A binder for this site on the HTH LytTR-type domain-containing protein from Lacticaseibacillus faces a mixed surface. Its strands and loops expose oily and aromatic side chains right beside charged ones, so covering one kind means accommodating the other.

Target: MKLHIDYDDDYPDPDITIRAAKDSPALAALLARLQPQPKTLAVFQGNREHFLPLADILFIETAERTLQVHTKTDIYVMHTSLASAAAMLPPTFQQIAKSTIVNLDAVSAVERAIANCAVSFYDSYKQVYASRRYYKQLLRRLEETRSPS

The starting design is a helical minibinder of 93 residues: SEEAVRRLFRQLRRVLREGDEEERRRQLHRLLRRFAREQYGDFPDSDDPAEQARRSFRRVEAAFLRHLDPRSPEFFAVMKALYRYQREVAEAQ

Co-folded model of the target and the binder:
């Protein structure tokens, strides 16, 4: 991706022009990063509905008949399928197992083990595991989003 | 109950200080499963042992978050150790 910046004091608000193919996945990803997104997810704790900031979410996991939505300090519930939850979330959330979606922005470390890949989060004791099917894609996504290039 | 949670938490802290890793793992499994069964009911006997351990851990985690302060250093240390042992159980399968 080429980036050109023209500094002009006559433009206090930036003017952005993008040249790309209409159906480019790279364009879609860029637009998702540039546009304001809903910053909360509706979740429950008991009968109380919470509007949970997406930045607070570490991972979402199926448990018993519901989805558990995990933060550093709490567990919330959604009464929907994992697929439906994934559709509500921005591209920074990725499925890493049949039962698990992680917030890539919250991932602090990955550790390859014999049968899986352990995923750790910033300032949290919590861990989840990427299955063999998903871990290569997870590593590629982290490389793409975290590389200093 | 809150007393049952606090009693289990103290037991876990003691077990995690013990030196024998295999005995520690067995004690953790026993304590977590017993607590989960007593507070939330039985698991089907035909369930995979690793799945039973995972369910027991999740039940204990939920109970701890309801009754304990997750900001305390002791809570963090215990929970980090429990997540490590849950990982080890999952890898043994």
């Amino acid at each position: 991706m080429k980036l050109h910046i023209d500094y002009d004091d006559d433009y206090p608000d930036p003017d952005i022009t993008i040249r790309a193919a209409k159906d480019s996945p790279a364009l879609a990803a860029l637009l998702a990063r540039l546009q304001p997104q809903p910053k909360t997810l509706a979740v429950f704790q008991g009968n109380r509905e919470h509007f949970l900031p997406l930045a607070d979410i570490l991972f979402i996991e199926t448990a018993e008949r519901t989805l558990q939505v995990h933060t550093k300090t709490d567990i919330y519930v959604m009464h929907t399928s994992l697929a439906s939850a994934a559709a509500m979330l921005p591209p920074t959330f990725q499925q890493i197992a049949k039962s698990t979606i992680v917030n890539l922005d919250a991932v602090s470390a990955v550790e390859r083990a014999i049968a899986n890949c352990a995923v750790s989060f910033y300032d949290s004791y919590k861990q989840v595991y990427a299955s063999r099917r998903y871990y290569k894609q997870l590593l590629r996504r982290l490389e793409e989003t975290r590389s200093p290039s | 109950s809150e007393e049952a949670v606090r009693r289990l938490f103290r037991q876990l802290r003691r077990v995690l200080r013990e030196g024998d890793e295999e005995e520690r793992r067995r004690q953790l499994h026993r304590l977590l499963r017993r607590f989960a069964r007593e507070q939330y009911g039985d698991f089907p006997d035909s369930d995979d042992p690793a799945e039973q351990a995972r369910r027991s851990f999740r039940r204990v985690e939920a109970a701890f978050l309801r009754h304990l302060d997750p900001r305390s250093p002791e809570f963090f240390a215990v929970m980090k150790a429990l997540y490590r042992y849950q990982r080890e159980v999952a890898e043994a399968q």

The binder's helix 3 lies against the target's E61, D74 and I75, while helix 4 covers the target's Y125 and Y129. Nothing here was made or tested, and all structures and outcomes are computed. Each mutant is compared with its parent, the best design so far.

## Positions 67 and 76

What follows from changing the binder's H to Y at position 67 and F to R at position 76? Predicted affinity holds about level, and the parent stays. Neither residue at 67 makes steady contact. On helix 4, F76 rests against the target's S124 and Y125, whereas R76 only grazes D123. The binder's K80 now meets Y125.

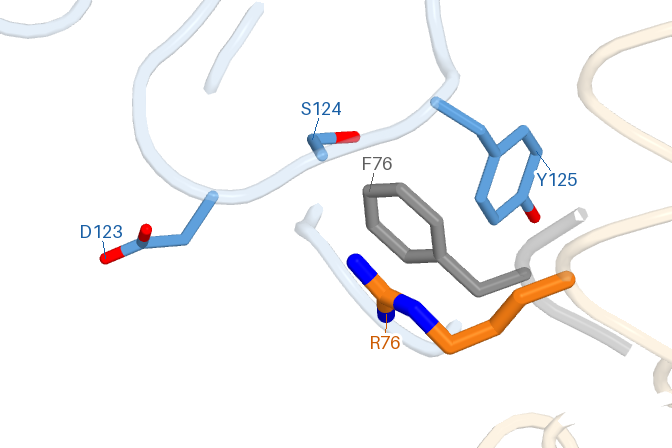
F to R at position 76 beside target D123, S124 and Y125, with the old side chain gray, the new one orange and the target blue. Dashes in these pictures mark polar contacts in a single prediction; the text counts only contacts that most of the models share.

## Position 76 alone

And F to R at position 76 by itself? Predicted affinity is again much the same. The arginine gives up the ring's packing and just brushes the target's D123, suggesting that the ring is dispensable.

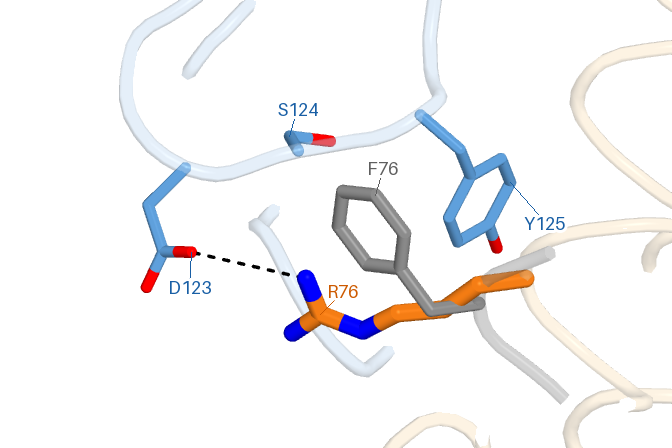
F to R at position 76, with target D123, S124 and Y125.

## Two changes in helix 3

How does the binder take E to A at position 61 with L to W at position 65? Predicted affinity falls sharply. In the parent, both residues lie against the target's I75, and L65 also meets D74. The mutant has no reliable pose, so lost packing and added bulk are only possible explanations.

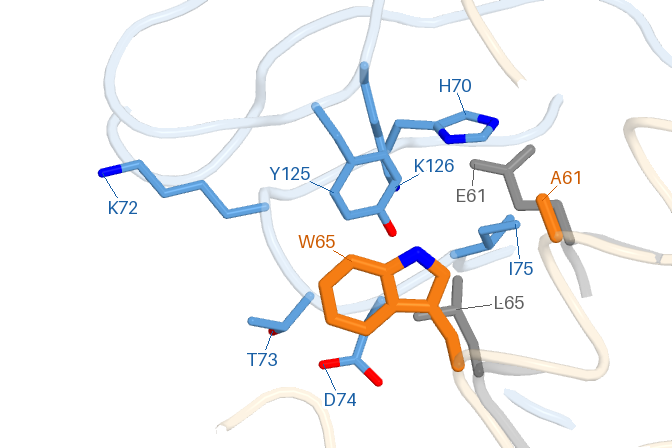
L to W at position 65 and E to A at position 61, overlaid on the parent's pose near target D74, I75 and Y125.

## Positions 22, 76 and 87

What about E to A at position 22, F to R at position 76 and R to G at position 87? Predicted affinity hardly moves, and none is kept. Position 22, on helix 2, makes no steady contact. R76 forms a salt bridge with the target's D123 and leans on Y125. Glycine on helix 4 gives up R87's salt bridge to target E111 and its packing on A118 and Y129, apparently at little net cost.

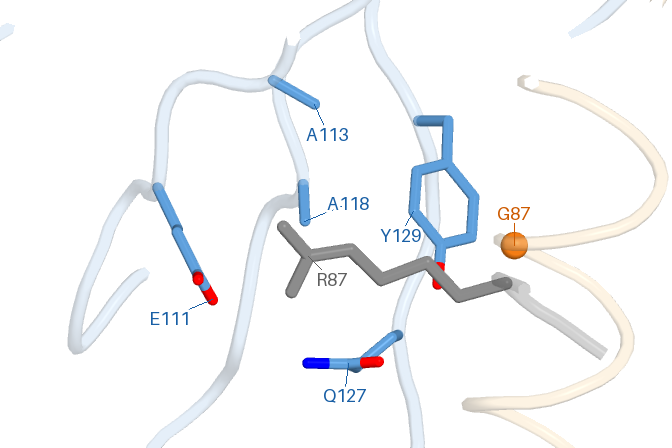
R to G at position 87, with target E111, A118 and Y129.

## Positions 54, 86 and 87

Suppose R to G at position 87 comes with R to K at position 54 and Q to E at position 86? Predicted affinity rises, and this mutant becomes the parent. On helix 3, K54 pairs with the target's E61, where R54 had no steady partner. E86 loses a faint contact with target Y129, and the binder's R84 takes over R87's bridge to E111. The new charge pairs may help, but no single mutation can be credited.

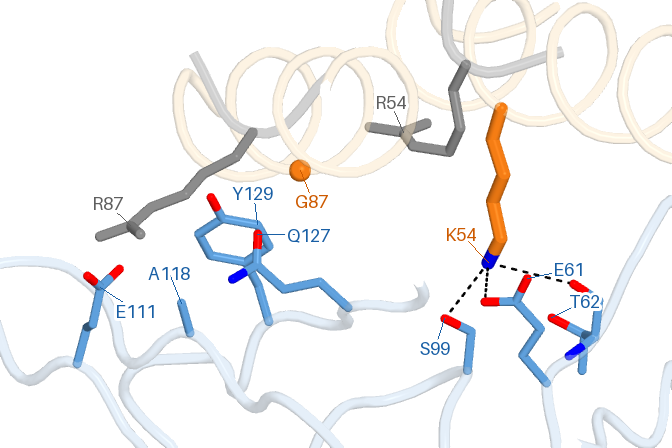
R to G at position 87 and R to K at position 54, with target E61, E111 and Y129.

## Positions 55, 61 and 91

What comes of R to I at position 55, E to Q at position 61 and E to Y at position 91? Predicted affinity falls. I55 loses the arginine's contact with target E64. Neutral Q61 still lies on target I75 but cannot form the glutamate's salt bridge to K126. Y91 leaves target N116 and only skims E61 and Y129, and the binder's K54 loses its bridge. Weaker charge pairing is a plausible cause.

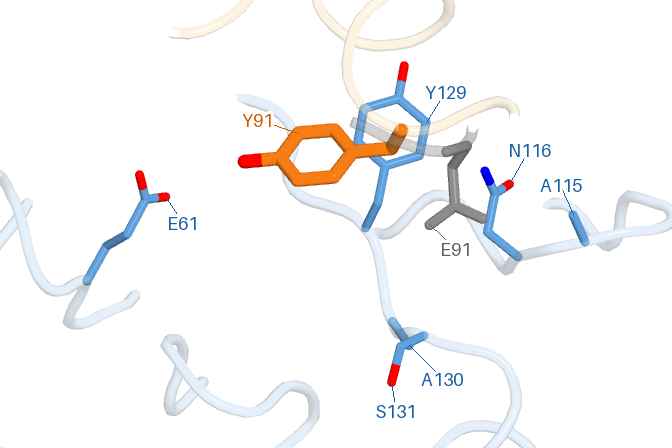
E to Y at position 91, with target E61, N116 and Y129.

## Three hydrophobic side chains

How do L to F at position 65, G to L at position 87 and E to F at position 91 fare? They bring a steep fall in predicted affinity. F65 adds contact with target T73, and L87 and F91 both settle on Y129. Yet the binder's E61 loses target K126 and its F75 loses Y125, so the bulk may displace more useful contacts.

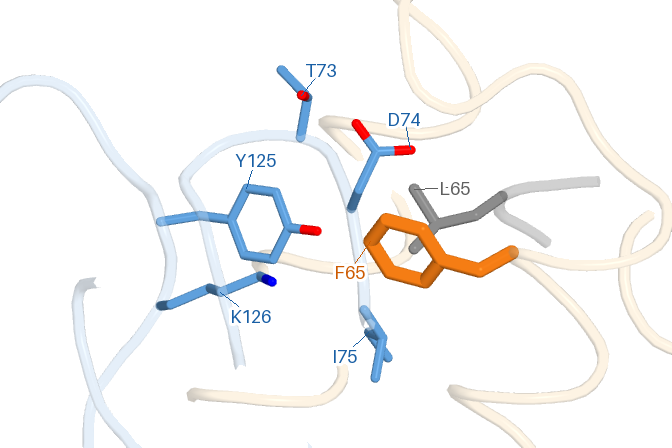
L to F at position 65, with target T73, D74 and I75.

## Position 76 on the current parent

What does F to R at position 76 do in this background? Predicted affinity is essentially unchanged, so F76 stays. Packing on the target's S124 and Y125 gives way to a salt bridge with D123, seemingly an even trade.

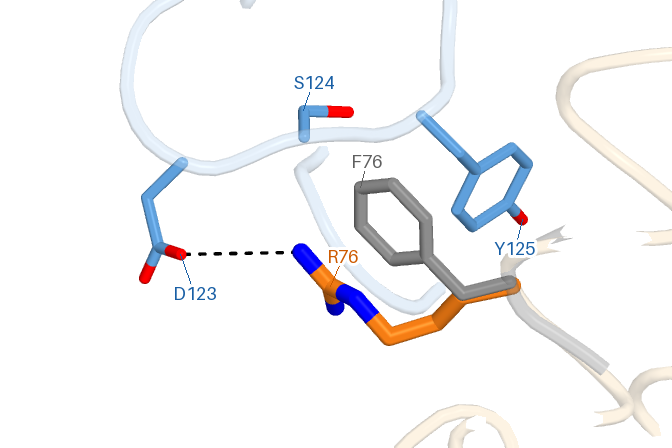
F to R at position 76 near target D123, S124 and Y125.

## A change in helix 1

What happens with L to H at position 8? Predicted affinity rises, and H8 is carried forward. Neither residue steadily touches the target. The binder's L65 gains target T73 and its R84 loses E111, but the previous mutant shows those shifts too, so the contacts do not explain the gain.

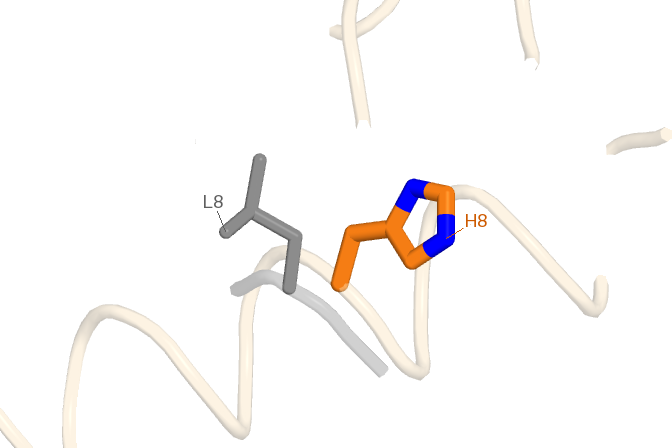
L to H at position 8, with no target residue close enough to draw.

## Two glutamines

What if the binder has E to Q at position 61 and R to Q at position 84? Predicted affinity falls a long way, and no dependable pose emerges. The parent's R84 only grazes target Q127 and Y129, while its E61 rests on I75, hydrogen-bonds to Y125 and pairs with K126. Losing that glutamate's charge is the likelier cause.

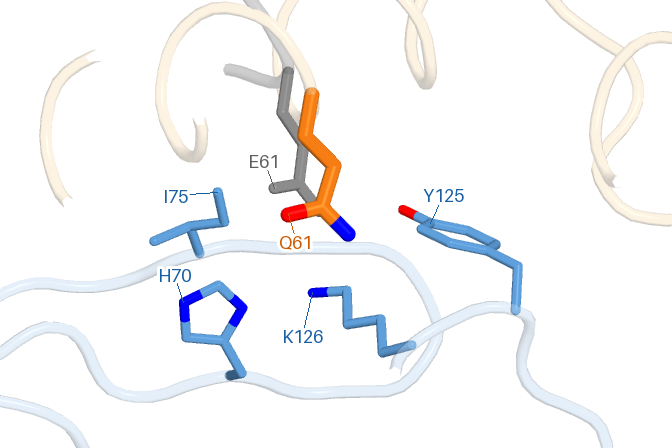
E to Q at position 61, overlaid on the parent's pose near target I75, Y125 and K126.

## Positions 62 and 76

How does A to L at position 62 combine with F to R at position 76? Predicted affinity rises, making this the new parent. On helix 3, A62 scarcely reaches the target's I75, while the longer leucine packs against it. R76 again bridges to target D123. Since that mutation alone made little difference in earlier parents, the hydrophobic contact of L62 probably supplies the gain.

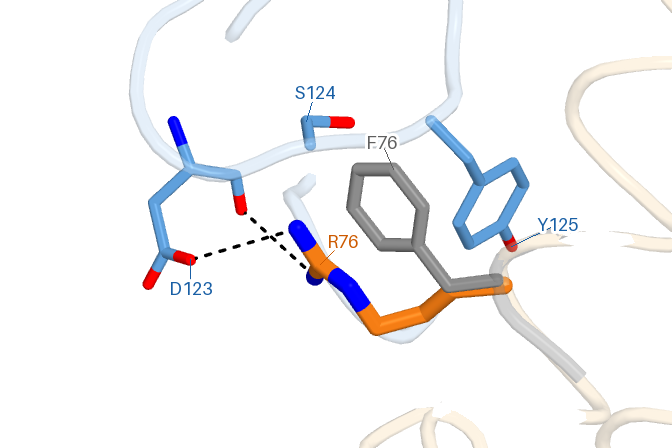
F to R at position 76 alongside target D123, S124 and Y125.

## Positions 65, 76 and 87

What of L to Y at position 65, R to M at position 76 and G to W at position 87? Predicted affinity falls. Y65 adds contact with target T73 and a hydrogen bond to Y125, but the binder's E61 loses its bridge to K126. M76 cannot pair with target D123, and W87 only brushes Y129. The lost charge pairs may outweigh the additions.

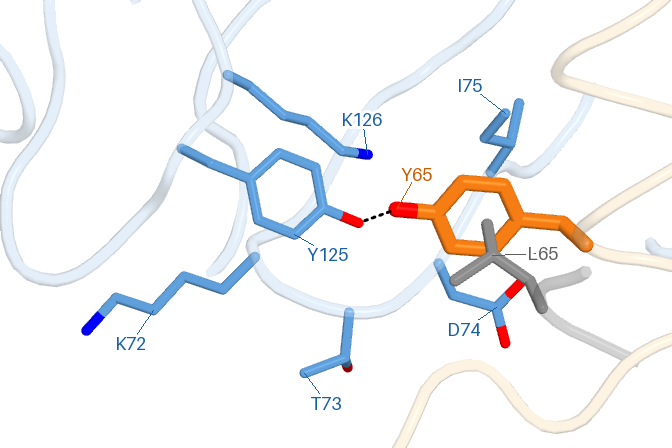
L to Y at position 65, with target T73, D74, I75 and Y125.

## Positions 61, 62 and 80

Where do E to H at position 61, L to I at position 62 and K to V at position 80 lead? To a large fall in predicted affinity. H61 keeps the hydrogen bond to target Y125 but not the salt bridge to K126, and I62 hardly reaches I75. V80, on helix 4, sits closer against Y125, while R76 loses target D123. Charge and shape may both matter.

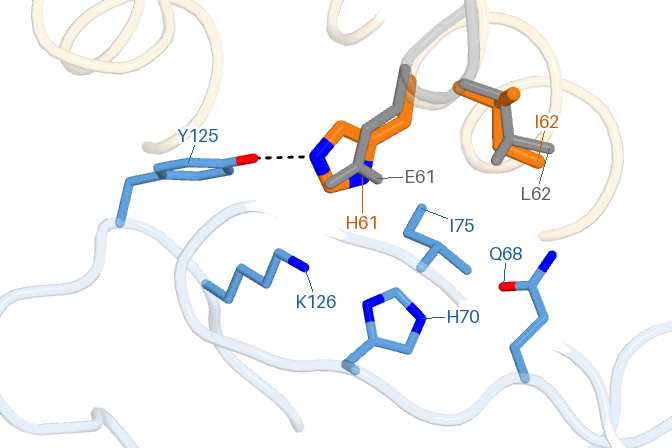
E to H at position 61 and L to I at position 62, with target I75, Y125 and K126.

## Positions 54, 65 and 76

What is the effect of K to R at position 54, L to E at position 65 and R to H at position 76? Predicted affinity falls heavily. R54 bridges to the target's E61, but E65 puts a negative charge beside target D74, where repulsion is likely. H76 trades the D123 bridge for packing on Y125, and the binder's E61 loses K126.

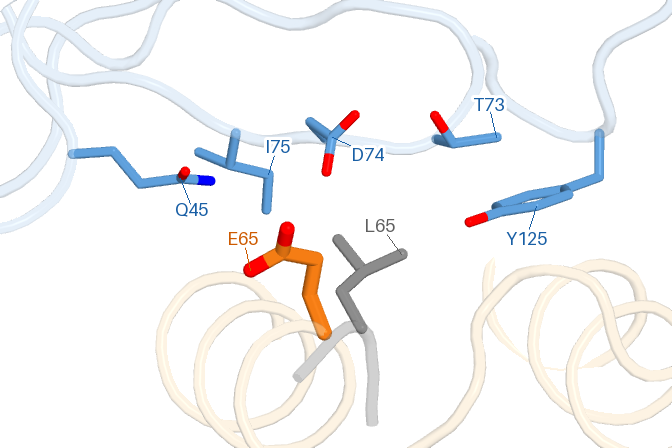
L to E at position 65, with target T73, D74 and I75.

## A charge reversal

Does R to E at position 14 matter? Predicted affinity stays about where it was, and so does the parent. This helix 1 position makes no steady target contact with either charge.

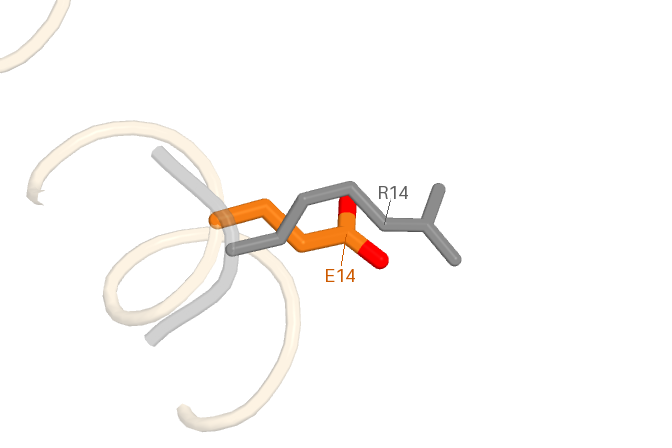
R to E at position 14, with no target residue near enough to show.

## Positions 58 and 87

What about R to K at position 58 with G to A at position 87? Predicted affinity falls. On helix 3, K58 keeps the bridge to target E61 and hydrogen-bonds to T62's backbone, but loses the packing on H70, which may suit arginine's flat tip. A87 meets target Y129, while the binder's E61 loses K126.

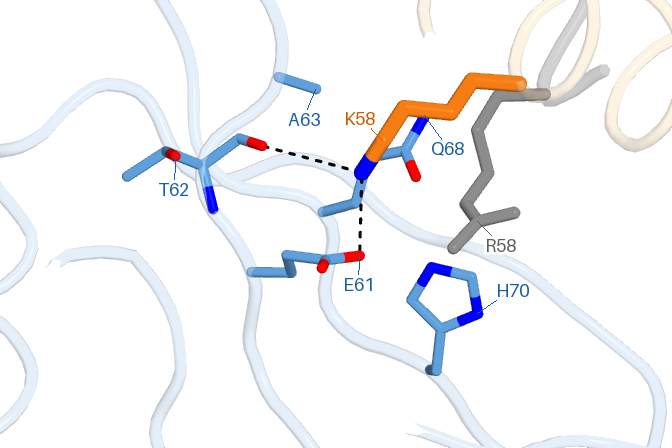
R to K at position 58, with target E61, T62 and H70.

## Positions 58 and 75

And R to K at position 58 with F to V at position 75? Here too predicted affinity falls. K58 again misses target H70, and the binder's E61 again loses K126. On helix 4, the smaller V75 lacks the ring's contact with target Y125. Either mutation could be responsible.

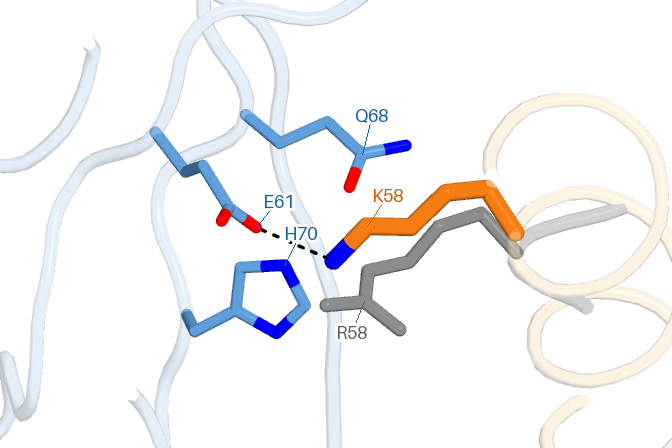
R to K at position 58 beside target E61, Q68 and H70.

## The best design

The best design carries H8, K54, L62, R76, E86 and G87. Its predicted affinity is far above the start's, and its interface is modelled with confidence.

Final sequence: SEEAVRRHFRQLRRVLREGDEEERRRQLHRLLRRFAREQYGDFPDSDDPAEQAKRSFRRVELAFLRHLDPRSPEFRAVMKALYRYEGEVAEAQ

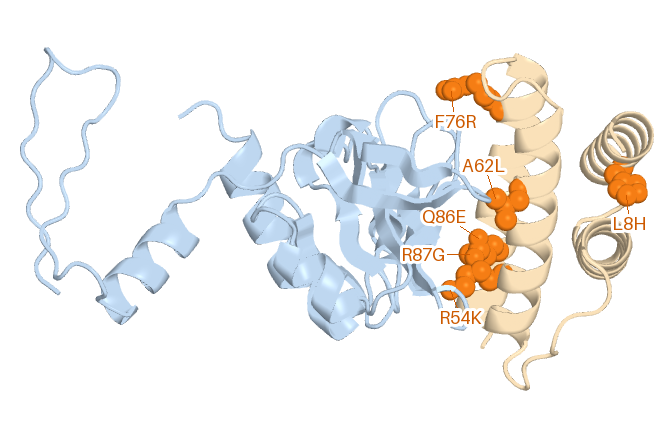
The final complex, with the target pale blue, the binder pale orange and the changed side chains as orange spheres.

## What this target wants

The predictions favor glutamate at binder position 61, paired with the target's K126 and hydrogen-bonded to Y125. Every mutant replacing it fares worse, though each carries other mutations too. Leucines at 62 and 65 suit the target's I75. On the acidic side, binder R58 pairs with target E61 and rests on H70, while R55 and R59 meet E64. The binder's F75, M79 and Y83 cover target Y125, although the last two were never varied. Position 76 accepts either phenylalanine or an arginine facing target D123.

With the same caveat about combined mutations, the predictions argue against aromatic or acidic side chains at 65, lysine at 58, and bulky hydrophobic groups at 87 and 91. Above all, they favor adding packing only where it leaves the salt bridge to the target's K126 intact.